# Editing a minibinder against DarP

The target is DarP, a dual-action ribosomal maturation protein from a gammaproteobacterium. The site is a mostly helical surface where hydrophobic side chains lie among lysines, and a 65-residue minibinder meets it with two helices.

Target sequence: MSKKQNTEQLEPDEVSKTEVKKEMIELQKLGIKLVGLADSQLKRMPLPENLSEAIQSAKNITKHGGLKRQLKYIGKLMRHLDPEPIIQAFDVIENGNQEDKHLFHLKEQWRSKLLEGDNQKLTEFLNRYPEADVQRLRQLIRNYKTAKSDDKKAQIARQVFKIISEQLV

Starting binder: DEDEEADIAVAQILALLKSAYEILGPEDVIELARAVIRNAGDGDSEFIEQVYIAFKKFISKQEEQ

Predicted starting complex, target first:
């Protein structure tokens, strides 16, 4: 092994400097994630007033140089707080996003299956969701098969997705 | 109104990610970009895709230099 690999396994002081740098980068990332939140989500974050004001100011900056300076300032503010409550709040948001993704994929899987026009798939859907409007679904599936334009097909596909979405919570 | 708000949100997130790239560098920004994009639009997949495509173009341009 080369001498470079021994240098990469740093002495305790150099490891400490590297760990401090990594922590500063992670705090900077966390601050930037806060600026990226929608206002509705940001209101639920446990933010000190000075950080909240800095984030709102950053959201209004459109010039690149001003935004970069404000993000560095936000990173400084992050160093003087306990980031754990903010990290926990992001974990809650991310778990909700994963659930929304799973539900969207399930809805899209059903739409794809139903638009293939296989009666087995329609029967399977209705067995799981007996409240669904079967006559409307049959009409939309027939119209999808006969549609002459991509615009019409897309319109029908959106209507099928809407019916599916009404059944899946 | 909603289309205008969405266009503003795309521009703001793209500006944020470009500024983050200059602070953090390329190796640290990709995972951050995914997180920022996902949380900015309440999970709107078209918004997410718009920002992701635009940011990928920006990254590609930086690597050409």
């Amino acid at each position: 092994m080369s001498k470079k690999q021994n240098t990469e396994q740093l002495e305790p002081d150099e490891v400490s400097k590297t760990e401090v740098k990594k922590e500063m980068i992670e705090l900077q990332k966390l601050g930037i994630k806060l600026v990226g939140l929608a206002d509705s989500q940001l209101k639920r974050m446990p933010l000190p007033e000075n950080l909240s004001e800095a984030i709102q100011s950053a959201k209004n900056i459109t010039k690149h140089g001003g935004l970069k300076r404000q993000l560095k300032y936000i990173g400084k503010l992050m160093r003087h707080l306990d980031p754990e409550p903010i990290i926990q709040a992001f974990d809650v948001i991310e778990n909700g996003n994963q659930e929304d993704k799973h539900l969207f994929h399930l809805k899209e899987q059903w739409r794809s299956k139903l638009l293939e026009g296989d009666n087995q798939k329609l029967t399977e859907f209705l067995n799981r969701y007996p409240e669904a409007d079967v006559q409307r679904l049959r009409q939309l599936i027939r119209n999808y098969k006969t549609a002459k334009s991509d615009d019409k097909k897309a319109q029908i596909a959106r209507q099928v997705f809407k019916i599916i979405s009404e059944q899946l919570v | 109104d909603e289309d205008e708000e969405a266009d503003i949100a795309v521009a703001q997130i793209l500006a944020l990610l470009k500024s983050a790239y200059e602070i953090l560098g390329p190796e640290d920004v990709i995972e951050l970009a995914r997180a920022v994009i996902r949380n900015a639009g309440d999970g709107d997949s078209e918004f997410i895709e718009q920002v992701y495509i635009a940011f990928k173009k920006f990254i590609s341009k930086q690597e050409e230099q």

Binder helix 1 lies across the target's Ile32, Val35, Leu67 and Leu71, while helix 2 runs past the target's Lys29 and Lys33. All structures and effects on binding here are computed, not measured. Each round edits the best design so far, called the parent, and only an improvement replaces it.

## Round 1: A15F

The binder's Ala15, on helix 1, only grazes the target's Leu67. After A15F, the predicted affinity for the target is far lower. The model cannot place this variant reliably, so there are no contacts to interpret, though the ring may be too large for this spot. The starting design remains the parent.

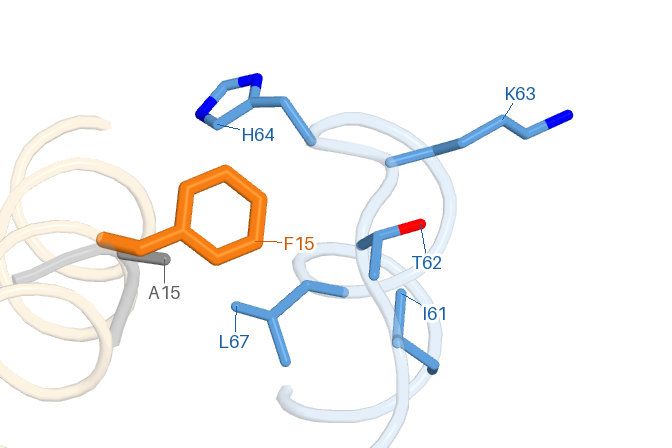
A15F, with the old side chain in gray, the new one in orange, and target residues including His64 and Leu67 in blue. In every panel, a dashed line is a polar contact in that particular model; a bond that most other predictions lack is treated as absent in the text.

## Round 2: A35F

On helix 2, A35F puts an aromatic ring in place of Ala35, which touches the target's Lys33. Per the model, binding moves upward relative to the parent.

Phe35 keeps that contact and reaches the target's Leu37, Phe90, Ile93 and Glu94. The gain plausibly comes from engaging surface that a methyl group cannot reach. A35F is carried forward.

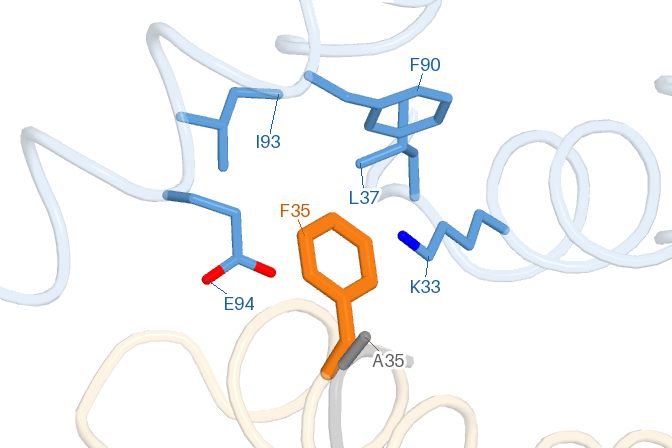
A35F beside the target's Lys33, Leu37, Phe90, Ile93 and Glu94.

## Round 3: F35Q

F35Q trades that ring, which rests against the target's Lys33, Leu37, Phe90, Ile93 and Glu94, for a flexible amide. For this variant, the computed strength of binding grows.

Gln35 touches only Lys33, but forms a hydrogen bond to it. Elsewhere, the binder's Ile13, Leu32 and Val36 gain contacts with the target's Gly36, Lys29 and Lys33, respectively. A slimmer, polar side chain may let both helices settle more favorably. The Gln35 design becomes the parent.

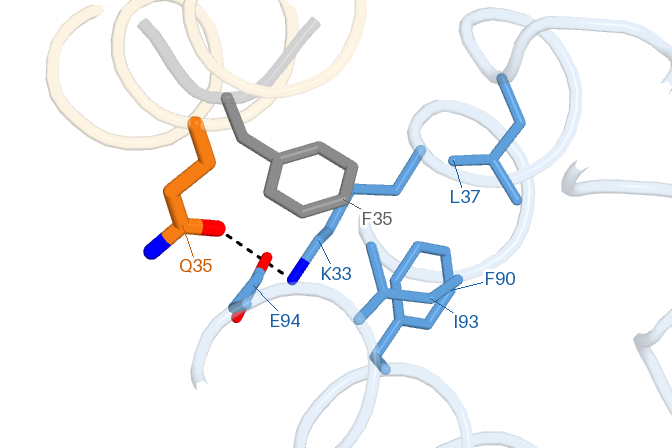
F35Q with the target's Lys33, Leu37, Phe90, Ile93 and Glu94.

## Round 4: A15F

A15F now goes into the Gln35 parent, where Ala15 still only brushes the target's Leu67. After the edit, the modelled affinity is much lower.

Phe15 meets the target's Thr62, Lys63, His64 and Leu67, and the binder shifts position. The ring apparently finds room only by disturbing the wider fit, so added contact need not mean a better interface. Ala15 stays.

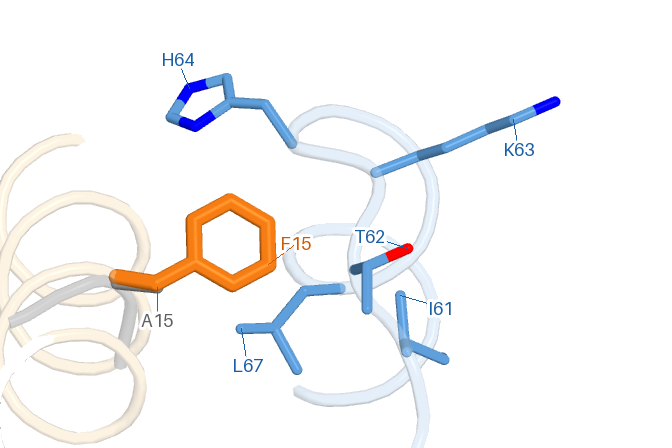
A15F near the target's Thr62, Lys63, His64 and Leu67, with the old binder laid onto the new pose.

## Round 5: L24A

L24A shortens Leu24 on helix 1, which leans against the target's Gln28 and Ile32. Per the model, binding moves downward from the parent.

Ala24 touches the target's Lys29 instead, and other contacts rearrange, with the binder's Ile23 losing the target's Lys72. Leucine probably helps by covering the hydrophobic Ile32, and it is retained.

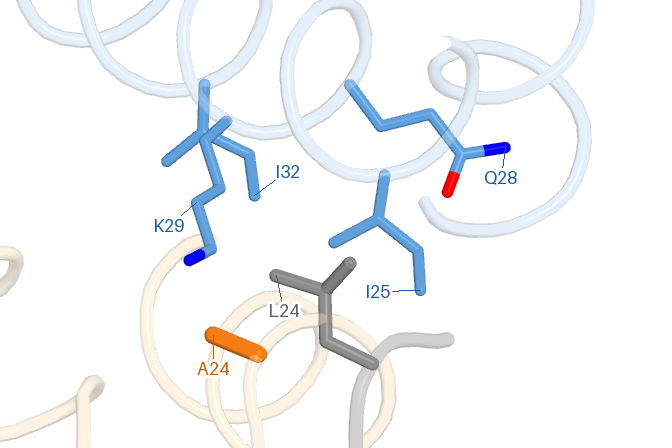
L24A among the target's Ile25, Gln28, Lys29 and Ile32.

## Round 6: A20G

Ala20, on helix 1, sets its methyl group against the target's Ile32, and A20G removes that group. For this variant, the predicted strength of binding shrinks sharply.

Gly20 hardly reaches Ile32, and the binder moves on the target. Glycine likely leaves a gap in the hydrophobic interface, and its flexible backbone may also weaken the helix. The parent stands.

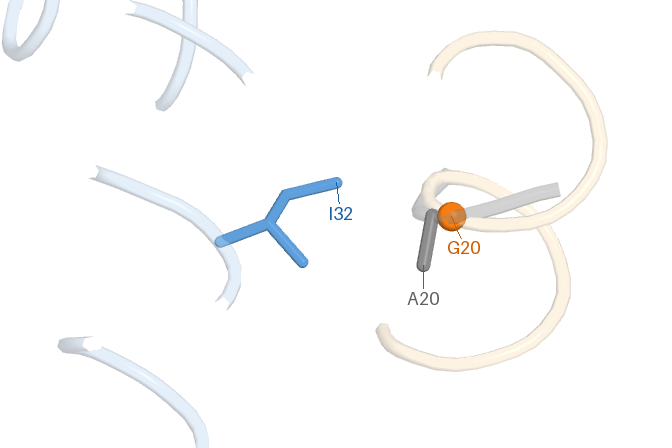
A20G opposite the target's Ile32, with the old binder superimposed on the new pose.

## Round 7: S19Q

Ser19, on helix 1, forms a hydrogen bond to the target's His64 and nestles against its Leu67 and Lys68. After S19Q, the expected affinity is far lower.

No dependable arrangement of the complex emerges. Glutamine can also make hydrogen bonds, but it may be too long for a space that suits serine. Ser19 is kept.

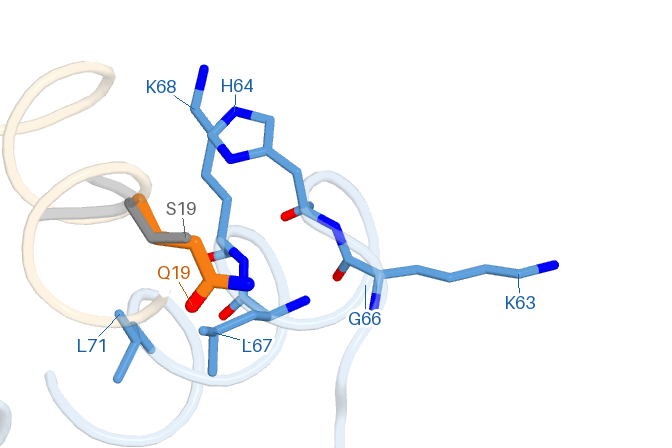
S19Q laid onto the parent's pose, near the target's His64, Leu67, Lys68 and Leu71.

## Round 8: L16F

L16F enlarges Leu16, the helix 1 residue seated on the target's Ile32, Val35 and Leu71. In the model, binding moves steeply downward.

Phe16 keeps those partners and adds the target's Gly36 and Leu67. However, the binder's Ala20 loses the target's Ile32, and its Ile13 loses Gly36. The rigid ring may gain its own contacts at its neighbors' expense. The edit is dropped.

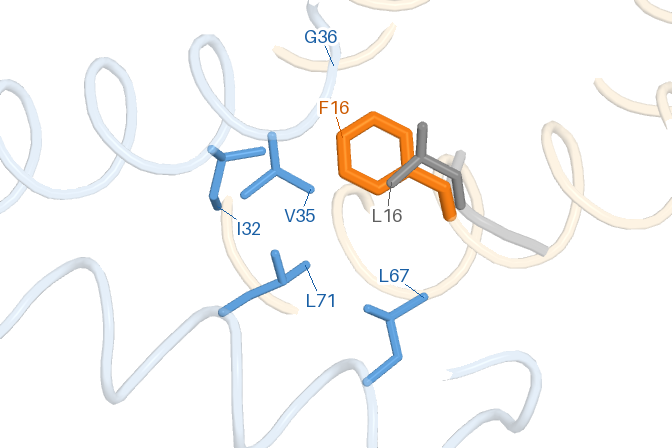
L16F against the target's Ile32, Val35, Gly36, Leu67 and Leu71, with the old binder laid onto the new pose.

## Round 9: L24R

L24R brings a positive charge to the spot where the binder's Leu24 meets the target's Gln28 and Ile32. For this variant, the computed strength of binding shrinks greatly.

The binder's placement is too uncertain to read. Arginine may be a poor cover for Ile32, and the target's nearby Lys29 could repel it. Leu24 remains.

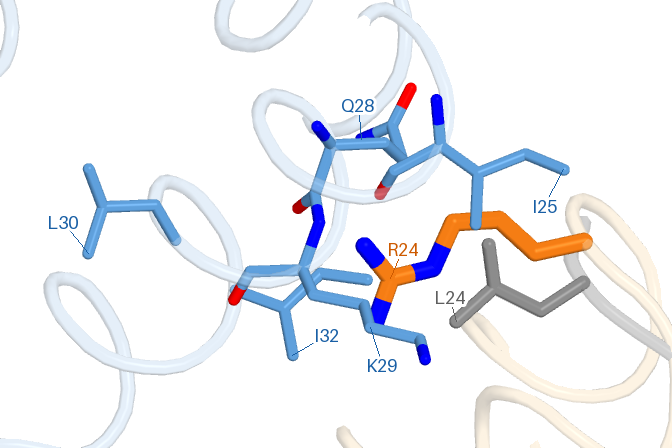
L24R overlaid on the parent's pose, with the target's Gln28, Lys29 and Ile32.

## Round 10: N39H

Asn39, on helix 2, makes a hydrogen bond to the target's Glu94. After N39H, the predicted affinity is about the same.

His39 preserves the bond and also touches the target's Leu37 and Phe90, while the binder's Arg38 gains a salt bridge to Glu94. Meanwhile, the binder's Gln35 loses its packing against the target's Lys33, so gains and losses may cancel. The parent keeps Asn39.

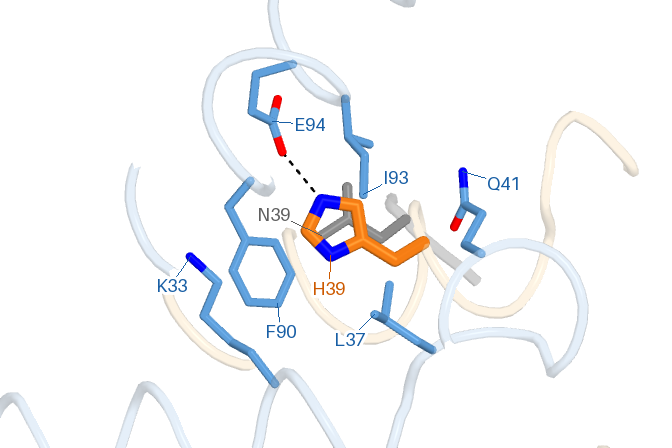
N39H beside the target's Lys33, Leu37, Phe90 and Glu94.

## Round 11: V36M

V36M swaps the compact Val36 on helix 2, which contacts the target's Lys33, for a longer, unbranched side chain. Per the model, binding falls far below the parent's.

Met36 only skims the target's Lys33 and Gly36, and the binder's Ile13 loses its contact with Gly36. The extra length seems to loosen the fit, and Val36 stays.

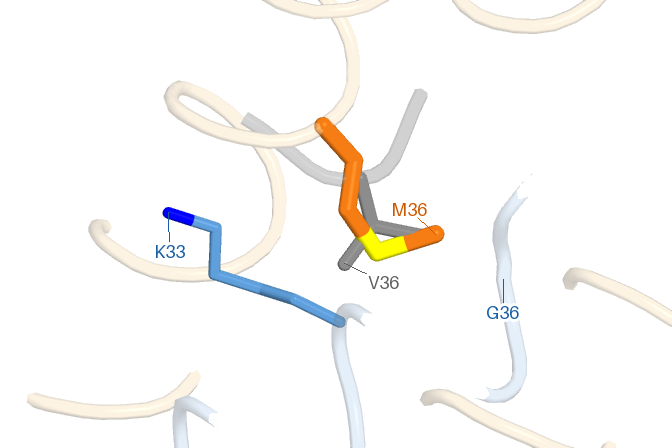
V36M facing the target's Lys33 and Gly36.

## Round 12: V36L

V36L keeps a branched hydrocarbon where the binder's Val36 meets the target's Lys33, but adds a carbon. For this variant, the modelled strength of binding shrinks.

Leu36 reaches the target's Ile32 as well as Lys33, yet the binder's Ile13 again parts from the target's Gly36. Even a little more bulk here may alter how the helices sit. The parent is unchanged.

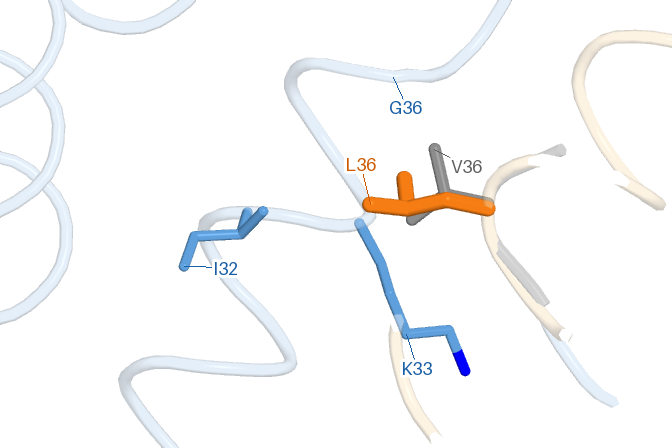
V36L next to the target's Ile32, Lys33 and Gly36.

## Round 13: Q35W

Q35W replaces the binder's Gln35, which lies along the target's Lys33 and forms a hydrogen bond to it. After this edit, the expected affinity is much lower.

Trp35 contacts the target's Lys33, Leu37 and Phe90, but the hydrogen bond is gone. The binder's Ile13 and Val36 also lose the contacts they gained with F35Q. This suggests that the polar bond and the seating that comes with glutamine outweigh aromatic packing here. Gln35 is retained.

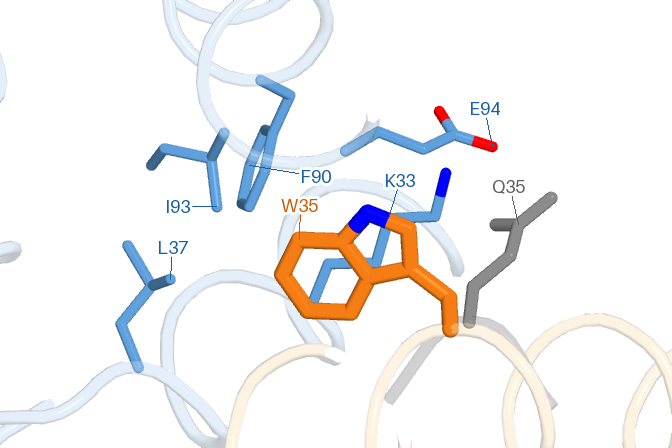
Q35W near the target's Lys33, Leu37 and Phe90.

## Round 14: V36F

V36F places a ring where the binder's Val36 rests on the target's Lys33. According to the model, binding moves sharply downward.

Phe36 touches the target's Ile32, Lys33 and Gly36, while the binder's Ile13 loses Gly36. Methionine and leucine bring the same loss, which points to limited room at this position. Valine stays.

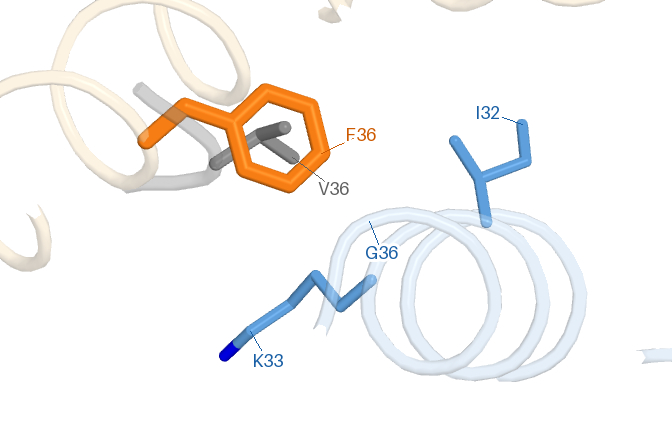
V36F against the target's Ile32, Lys33 and Gly36.

## Round 15: L16M

L16M offers a more flexible hydrophobic chain in place of the binder's Leu16, which contacts the target's Ile32, Val35 and Leu71. For this variant, the predicted strength of binding shrinks.

Met16 holds those contacts and extends to the target's Gly36, which the binder's Ile13 no longer touches. As with phenylalanine, a longer reach may disturb the neighboring packing. Leu16 is kept.

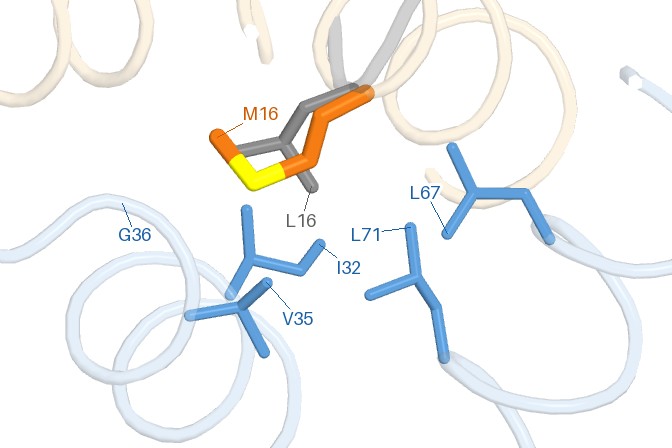
L16M among the target's Ile32, Val35, Gly36, Leu67 and Leu71.

## Round 16: D28M

Asp28, on helix 2, sits against the target's Lys29 and forms a salt bridge with it. After D28M, the computed affinity is far lower.

The model gives no trustworthy geometry for the variant. Losing the charge pair is a likely cause, since neutral methionine cannot replace it. Asp28 remains.

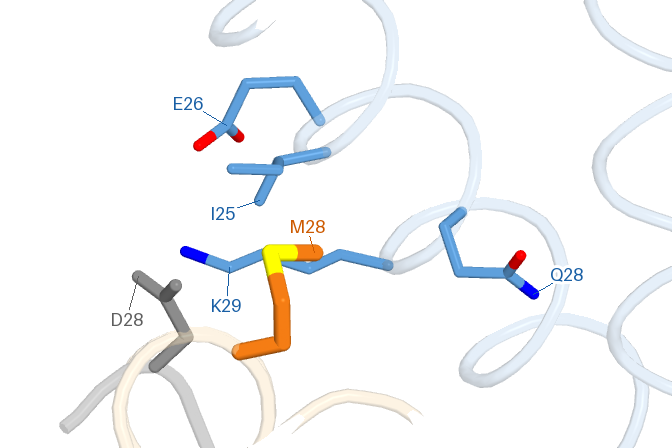
D28M laid onto the parent's pose, beside the target's Ile25, Glu26, Gln28 and Lys29.

## Round 17: N39R

N39R puts a long, positive side chain where the binder's Asn39 forms its hydrogen bond to the target's Glu94. Per the model, binding moves far downward relative to the parent.

The complex is too uncertain for its contacts to explain why. Arginine could in principle pair with Glu94, but its length, or repulsion from the target's Lys33, may interfere. The edit is not carried forward.

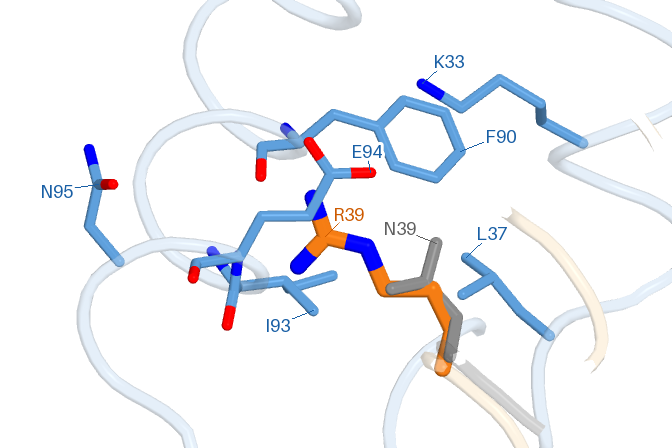
N39R superimposed on the parent's pose, near the target's Lys33, Leu37, Phe90 and Glu94.

## The resulting design: A35Q

The best design is the one from round 3. It differs from the start only by A35Q, reached by way of phenylalanine. Its predicted binding is far better than the starting design's, and its interface is modelled with confidence.

Final binder: DEDEEADIAVAQILALLKSAYEILGPEDVIELARQVIRNAGDGDSEFIEQVYIAFKKFISKQEEQ

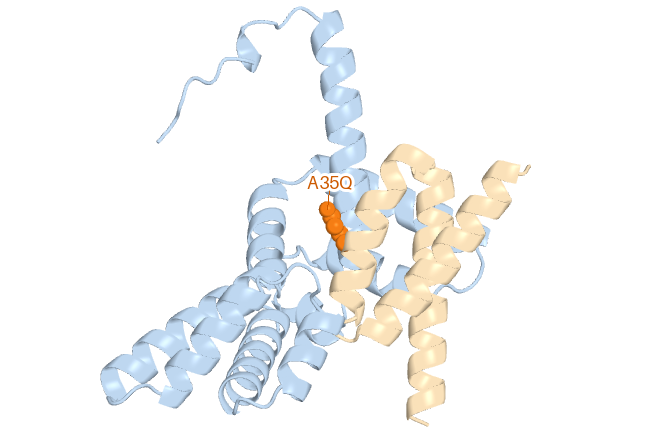
The whole final complex, with the target in pale blue, the binder in pale orange and the side chain changed by A35Q as orange spheres.

## What DarP wants from a binder

On helix 1, the predictions favor closely sized aliphatic side chains: Leu16 on the target's Ile32, Val35 and Leu71, with Ala20 and Leu24 also covering Ile32. Binder positions 15 and 19 do best small, with Ser19 bonding to the target's His64. The binder's Ile23 adds packing and its Glu22 pairs with the target's Lys68, though neither is tested by an edit.

On helix 2, they favor a compact Val36 amid polar partners for the target's charged residues. That means Asp28 for the target's Lys29, Gln35 for its Lys33, and asparagine or histidine at binder position 39 for its Glu94.

The predictions disfavor extra bulk at binder positions 15, 16, 19 and 36, tryptophan at 35, arginine at 24 or 39, trimming Ala20 or Leu24, and giving up the Asp28 salt bridge. Many weaker variants gain contacts locally while the binder's Ile13 loses the target's Gly36, a possible sign of poorer seating. The favored side chains appear to be those that meet their partners while leaving both helices settled against the target.